The target was a polymerase beta nucleotidyltransferase domain-containing protein.

Target sequence: MCFPRTSWPCGRRCRSSECTEMRRGELYRLARQVAEVLKDDYHVKRVFLIGSVAKGRIHDGSDIDIVVEGLAPELYIRALAQIYDILPPGVELNLIPFEDAFESLREKTLREGIVLYGGTPGRN

Starting nanobody, numbered sequentially along the chain: QLQLVESGGGLVQAGGSLRLSCTASGSVWLEGWFRQGPGKEREFVAYIDVITGATYYADSVKGRFTISRDNAKNTLYLQMNSLKSEDTAVYYCAAVRDHYSSRLVWGKGTRVTVSS

Modelled complex:
Amino acid sequence: MCFPRTSWPCGRRCRSSECTEMRRGELYRLARQVAEVLKDDYHVKRVFLIGSVAKGRIHDGSDIDIVVEGLAPELYIRALAQIYDILPPGVELNLIPFEDAFESLREKTLREGIVLYGGTPGRN
Amino acid sequence: QLQLVESGGGLVQAGGSLRLSCTASGSVWLEGWFRQGPGKEREFVAYIDVITGATYYADSVKGRFTISRDNAKNTLYLQMNSLKSEDTAVYYCAAVRDHYSSRLVWGKGTRVTVSS
């Protein structure tokens, strides 16, 4: 099994609320690093964190769920490759183009998502 | 789990052609090629959306390389024409299995050397 250099070992269960909070914090920091890559290298318009990490209800199989607006389709697989290079072993991420998402997911993203980069329309 | 096996690399003279193959052991959604030249970072080459058939190319290979797929053989191809010394690299097949996970699966790579 993998033993990452971080405090989040691959394949191990969290057995306390303190461990769960530490793991959420790690996933949140990784999500922010992902947003910086999308901003700096791919010039996207907005990046949202959604799902269990955003809600604080993580479990052993929780993914980092990112909705991205303004990522050109030709760049998608390149961005994905770069993102997975920065993720530790055992961390899964879903990269969802906002423009391709069903309307219900777009509405949920705008209502409940954590804005990692860009602005929420009408809030500025 | 999904496995990708590349083949077709070798030594070729500048201006020549070479065809790379990548056979997948299971279903794929997105499939493409990356390469890493000596002392360089890995770079995108081309990819295909297997469901829609849309293809995408890096500017550096546009017009010289063609990506295609034989779905019956579950095999991706990269036809490389008008090869240049800067195309020298290890070429990696990469795939996303489906819409539920964005993790890329990688092949072991095949070496292409373009001699002048």

All structures and shifts in binding described here were predicted by computation, and none was checked by measurement.

The first trial paired W29I and D49N, at two binder positions with no steady target contact. Predicted binding was stronger, and this variant became the parent, the design on which further substitutions were made. Neither new residue engaged the target, although binder Ser101 gained a hydrogen bond to target Glu92. The contacts did not reveal which substitution mattered.

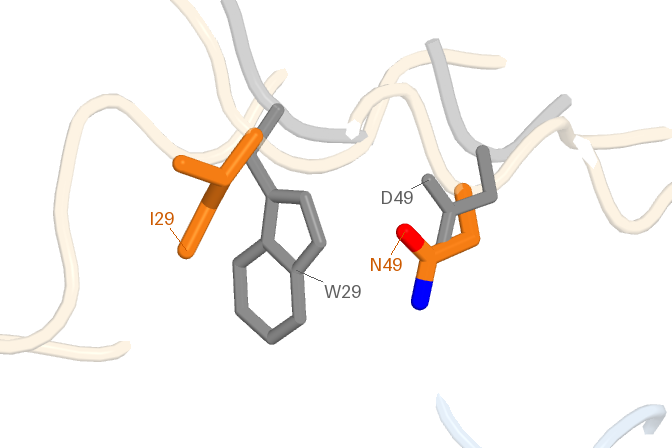
W29I and D49N, with old side chains gray and new ones orange; target residues, blue elsewhere, are too distant to appear. Here and below, any dashes link polar atoms that lie close in one sampled model; a bond that most other predictions lack is treated as absent in the text.

Y47L replaced a binder tyrosine that hydrogen-bonded to the backbone of target Pro73 and rested against Glu74 and Ile77. Predicted binding was far weaker, and no reliable pose emerged. Leucine lacks both the ring and the hydroxyl, which probably helped seat the binder on this helix.

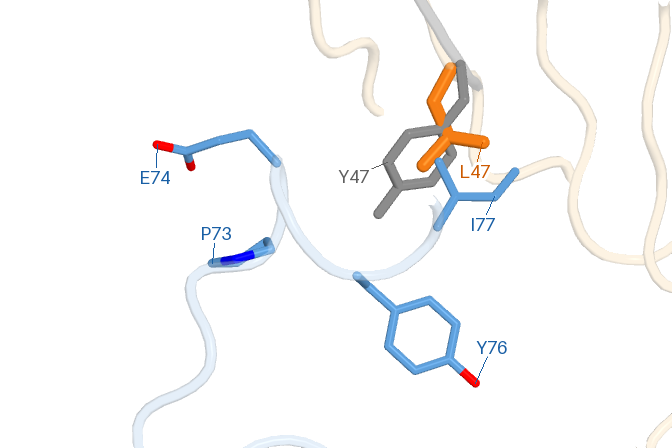
Y47L laid onto the parent's pose, near target Pro73, Glu74 and Ile77.

Next came Y56K with R103F. Binder Tyr56 lay against target Pro73 and Glu74, while binder Arg103 contacted target Tyr84, hydrogen-bonded to the Val91 backbone and formed a salt bridge with Glu92. The pair was predicted to destabilize the complex severely. The binder could not be placed confidently, and losing either the ring at 56 or the charge at 103 could have been responsible.

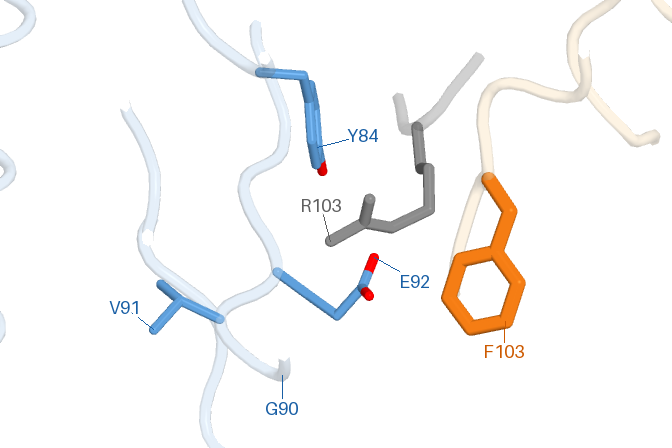
R103F laid onto the parent's pose, near target Tyr84, Val91 and Glu92.

V96W enlarged a binder valine that only grazed target Leu80. It was expected to hurt badly. No dependable pose remained, perhaps because the space beside the helix could not hold tryptophan's double ring.

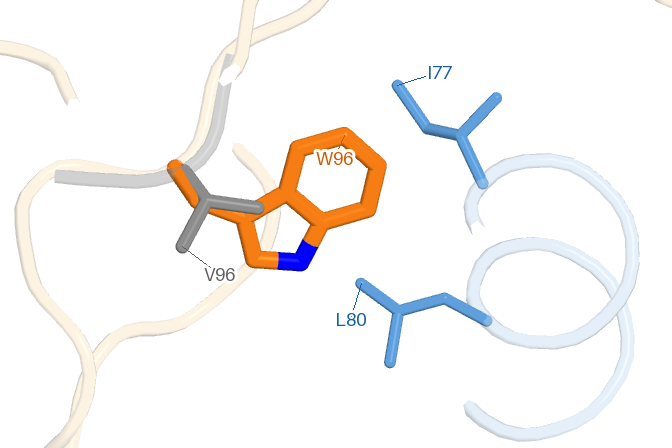
V96W laid onto the parent's pose, beside target Ile77 and Leu80.

S102L and L104M were tried together. Binder Ser102 touched target Leu80 and Asn94 and hydrogen-bonded to the backbones of Leu93 and Leu95; binder Leu104 nestled against target Ile77, Leu80 and Ala81. The modelled interface deteriorated sharply. Leu102 reached target Tyr76 and Pro97, and Met104 added target Tyr84, but the pose shifted and binder Phe44 and Tyr56 each lost a contact. The added hydrophobic packing apparently came at the expense of the existing fit.

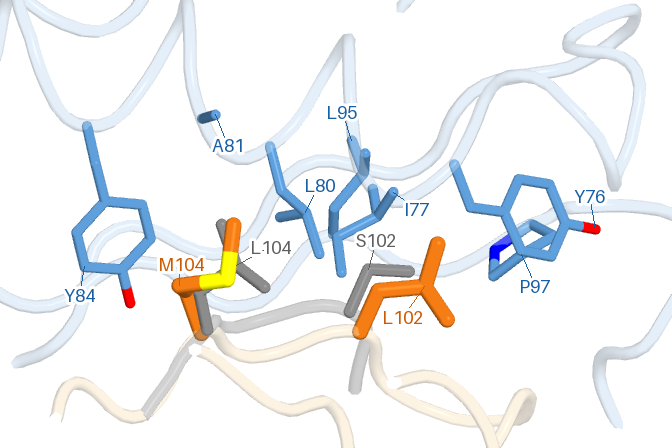
S102L and L104M, with the parent laid onto the new pose, near target Tyr76, Leu80, Tyr84 and Pro97.

Y56K then appeared alone, removing the ring that covered target Pro73 and Glu74. Predicted binding was much weaker, with no trustworthy pose. Lysine might seem a natural partner for glutamate, but this site appeared to prefer a flat aromatic surface.

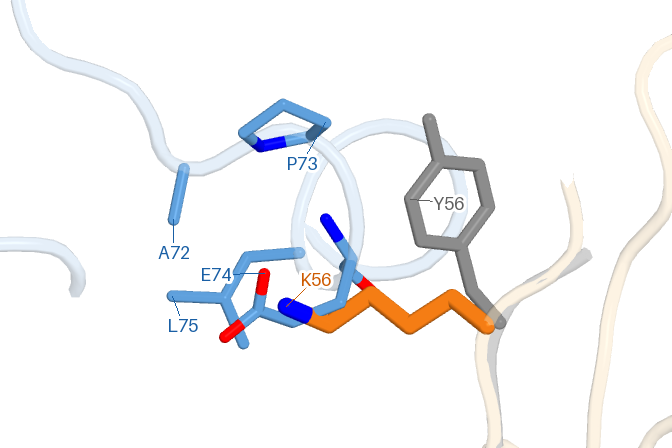
Y56K laid onto the parent's pose, beside target Pro73 and Glu74.

R103M exchanged the arginine that lay along target Tyr84 and paired with Glu92. This was predicted to destabilize the complex greatly, and the binder's placement became uncertain. Methionine is long and flexible but neutral, suggesting that arginine's charged, hydrogen-bonding tip mattered.

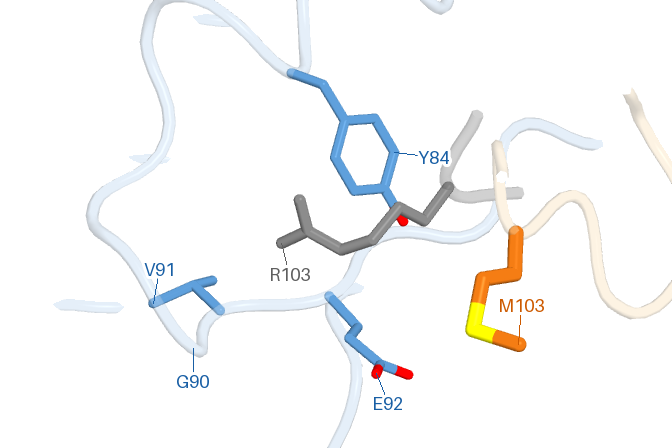
R103M near target Tyr84, Val91 and Glu92.

The next trial combined S101D and L104I. The serine hydrogen-bonded to target Glu92, and the leucine sat on target Ile77, Leu80 and Ala81. Together they were expected to hurt considerably. No convincing pose was found, leaving two plausible causes: repulsion between aspartate and Glu92, or a poor fit for isoleucine, which branches closer to the backbone than leucine.

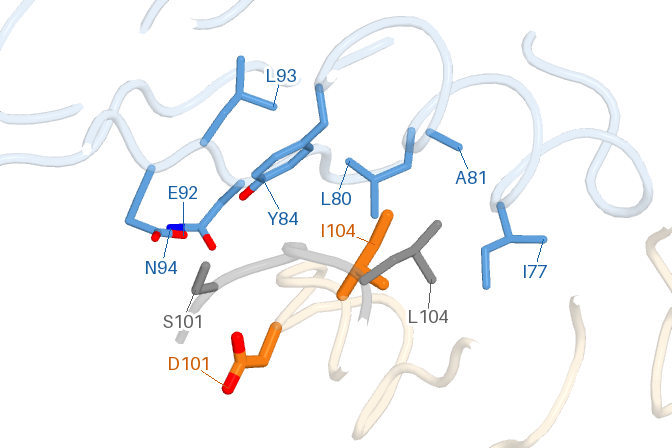
S101D and L104I near target Ile77, Leu80, Ala81 and Glu92.

Y47H and S102F altered the tyrosine at target Pro73, Glu74 and Ile77 and the serine bonded to the target strand at Leu93 and Leu95. The modelled interface deteriorated markedly. His47 kept its packing but lost the hydrogen bond, while Phe102 traded its bonds for contact with target Asn94, Ile96 and Pro97. Giving up bonds to the target backbone at both sites probably outweighed the new packing.

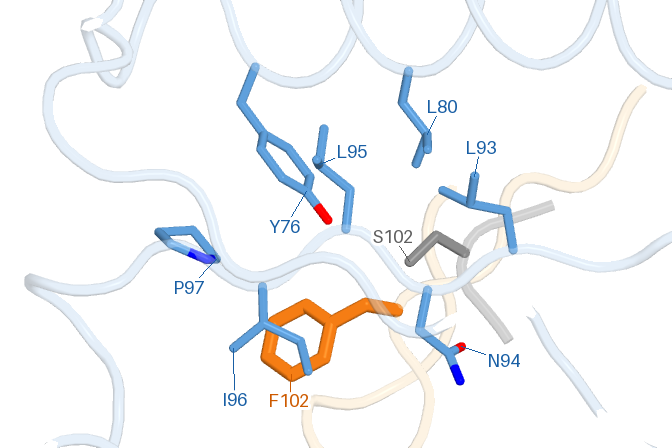
S102F beside target Asn94, Ile96 and Pro97.

S102R, on its own, put a long, charged side chain in place of that strand-binding serine. Predicted binding was far weaker. The binder adopted a different pose, with Arg102 against target Tyr84 and bonded to the backbones of Pro88 and Val91. Arginine was probably too large for the serine's niche.

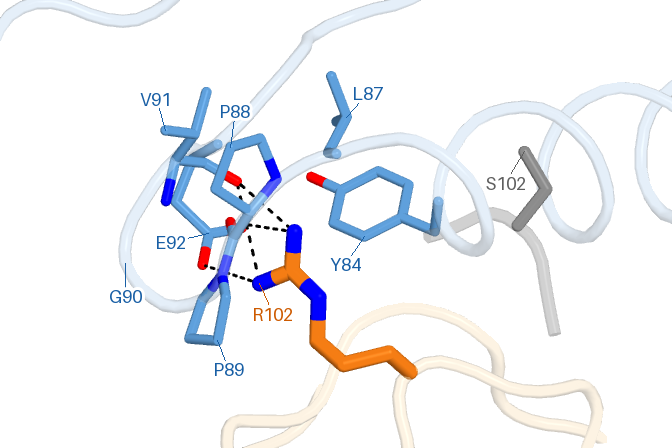
S102R, with the parent laid onto the new pose, near target Tyr84, Pro88 and Val91.

H99Y changed a binder histidine that had no lasting contact with the target. The modelled interface improved, and the substitution was carried forward. Tyr99 settled against target Tyr76, Pro97 and Asp100, while binder Tyr100 gained contact with target Leu105 and a hydrogen bond to the Phe102 backbone. The larger ring seemed to anchor the loop over more of the target, offsetting a few lost contacts, including the bond from binder Ser101 to target Glu92.

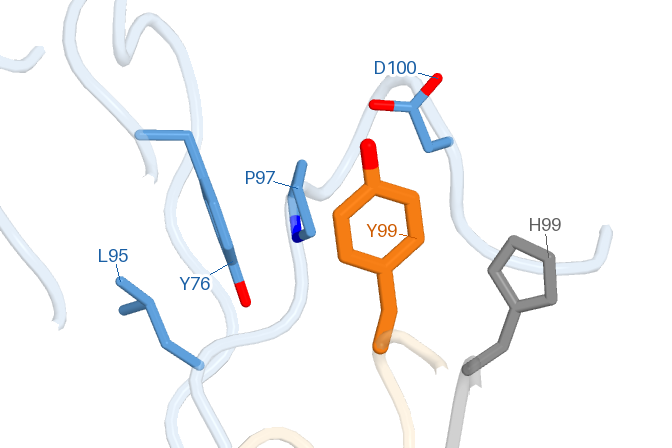
H99Y, with the previous parent laid onto the new pose, near target Tyr76, Pro97 and Asp100.

On this parent, A94Y was paired with S102N. Binder Ala94 just brushed target Ile77, and binder Ser102 now hydrogen-bonded to target Asn94 and the Leu95 backbone. The pair was predicted to destabilize the complex substantially. No reliable pose resulted; both side chains grew, so crowding at either site was possible.

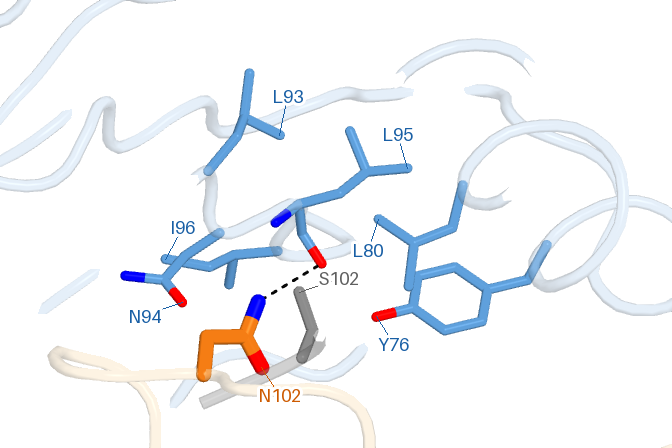
S102N beside target Asn94 and Leu95.

Y99R and L104I replaced the tyrosine on target Tyr76, Pro97 and Asp100 and the leucine on target Ile77, Leu80 and Ala81. Predicted binding became much weaker. Arg99 formed a salt bridge with Asp100 but left Tyr76, and Ile104 exchanged Ile77 for target Tyr84. Binder Phe34 and Phe44 also lost Ile77, and binder Arg42 lost its salt bridge to target Asp85. The new charge pair apparently could not repay the looser hold on the helix.

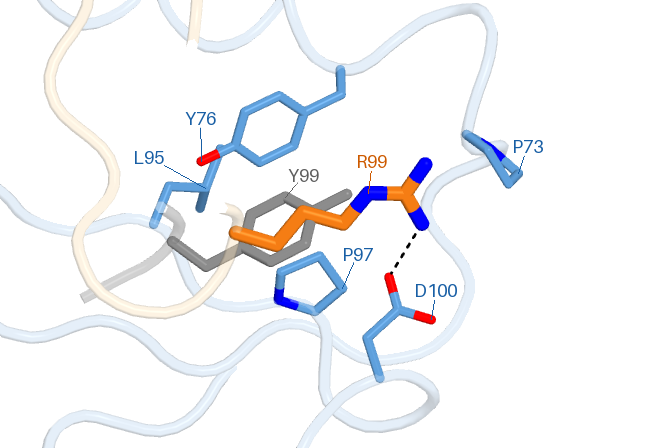
Y99R near target Tyr76, Pro97 and Asp100.

Y47N and R103Y revisited the tyrosine bonded to target Pro73 and the arginine paired with target Glu92. The modelled interface deteriorated severely. Asn47 bonded to the target's Glu74 backbone instead, and Tyr103 kept contact with target Tyr84 without the salt bridge. Binder Phe34 and Phe44 again lost target Ile77, so the damage may have spread beyond the substituted sites.

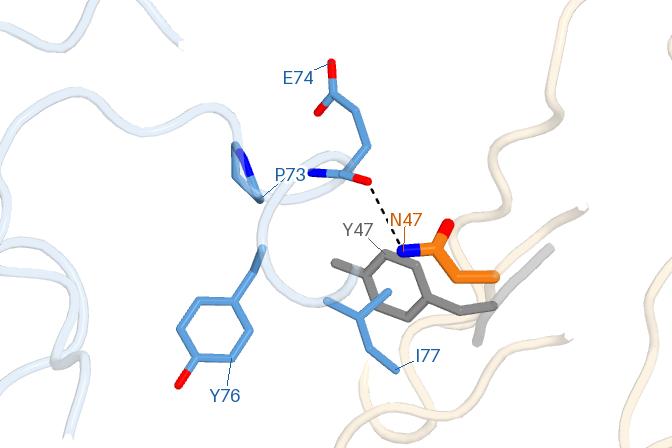
Y47N beside target Pro73, Glu74 and Ile77.

I29D and D98N involved two binder residues with no consistent target contact. They were predicted to stabilize the complex, and both were kept in the parent. Neither new residue made steady contact either, so the contacts left this gain unexplained.

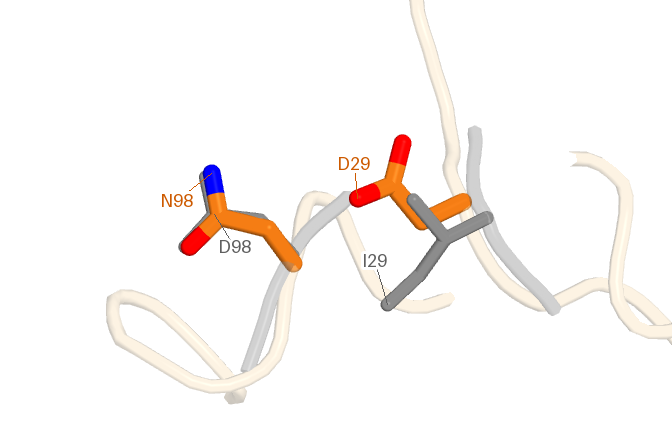
I29D and D98N, with no target residue close enough to draw.

G32W and S101E enlarged a glycine that skimmed target Ile77 and a serine that now lightly touched target Asn94. The combination was expected to hurt greatly. Trp32 met target Tyr76 and Ile77 and bonded to the Pro73 backbone, while Glu101 stayed marginal. However, the pose shifted, separating binder Leu30, Phe34 and Arg42 from target Tyr76, Ala81 and Asp85, respectively. The tryptophan may have acted as a wedge.

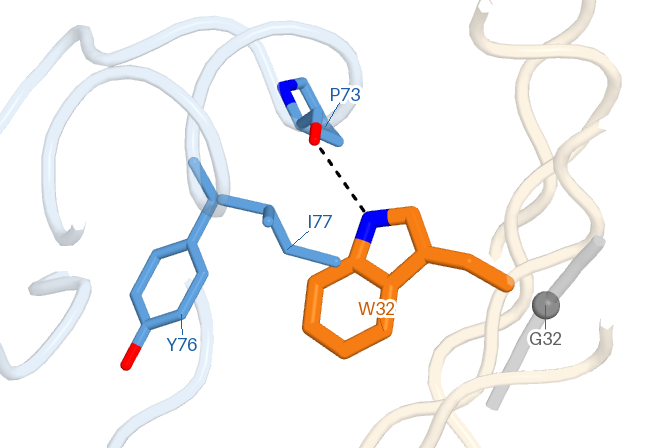
G32W, with the parent laid onto the new pose, near target Pro73, Tyr76 and Ile77.

S101D was also combined with L104P, changing the serine near target Asn94 and the leucine on target Ile77, Leu80 and Ala81. Predicted binding was essentially unchanged, and the parent was retained. Asp101 hardly touched Asn94, Pro104 lay against target Leu80 and Tyr84, and binder Val96 gained contact with Leu80. Since S101D had fared so poorly alongside L104I, isoleucine looked the likelier culprit there, although the parents differed.

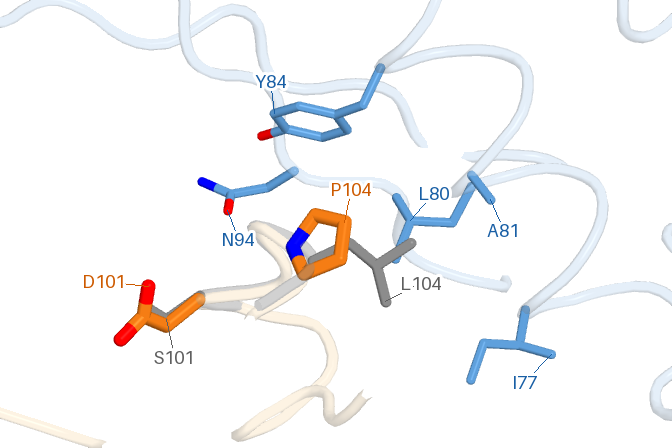
S101D and L104P near target Leu80, Tyr84 and Asn94.

The best design of the series carried W29D, D49N, D98N and H99Y relative to the start. Its predicted binding was far stronger, and its interface was modelled with confidence.

Final sequence: QLQLVESGGGLVQAGGSLRLSCTASGSVDLEGWFRQGPGKEREFVAYINVITGATYYADSVKGRFTISRDNAKNTLYLQMNSLKSEDTAVYYCAAVRNYYSSRLVWGKGTRVTVSS

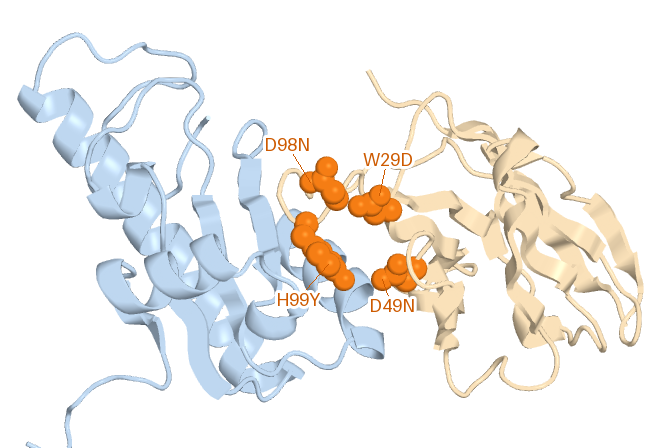
The final complex, with the target pale blue, the binder pale orange and side chains that differ from the start as orange spheres.

Overall, the predictions favored a binder that covered the target's helical face from Pro73 to Ala81 with aromatic and hydrophobic side chains: Leu30, Phe34, Phe44, Tyr47, Tyr56, Leu104 and Trp106. Tyrosine beat every alternative tried at 47 and 56. Position 104 accepted proline in one pairing, whereas pairs containing isoleucine or methionine fared poorly. Beside this patch, binder Arg42 and Arg103 supplied positive charges for target Asp85 and Glu92.

Along the target strand and the residues beyond it, the predictions favored a small hydrogen-bonding serine at binder position 102 and a tyrosine at 99, with binder Tyr100 reaching target Phe102 and Leu105. They argued against removing the charge at binder position 103 or adding bulk at 96 and 102, and, less certainly because those trials were paired, at 32 and 94. New contacts were generally a poor trade when they pulled the binder's existing side chains off the helix.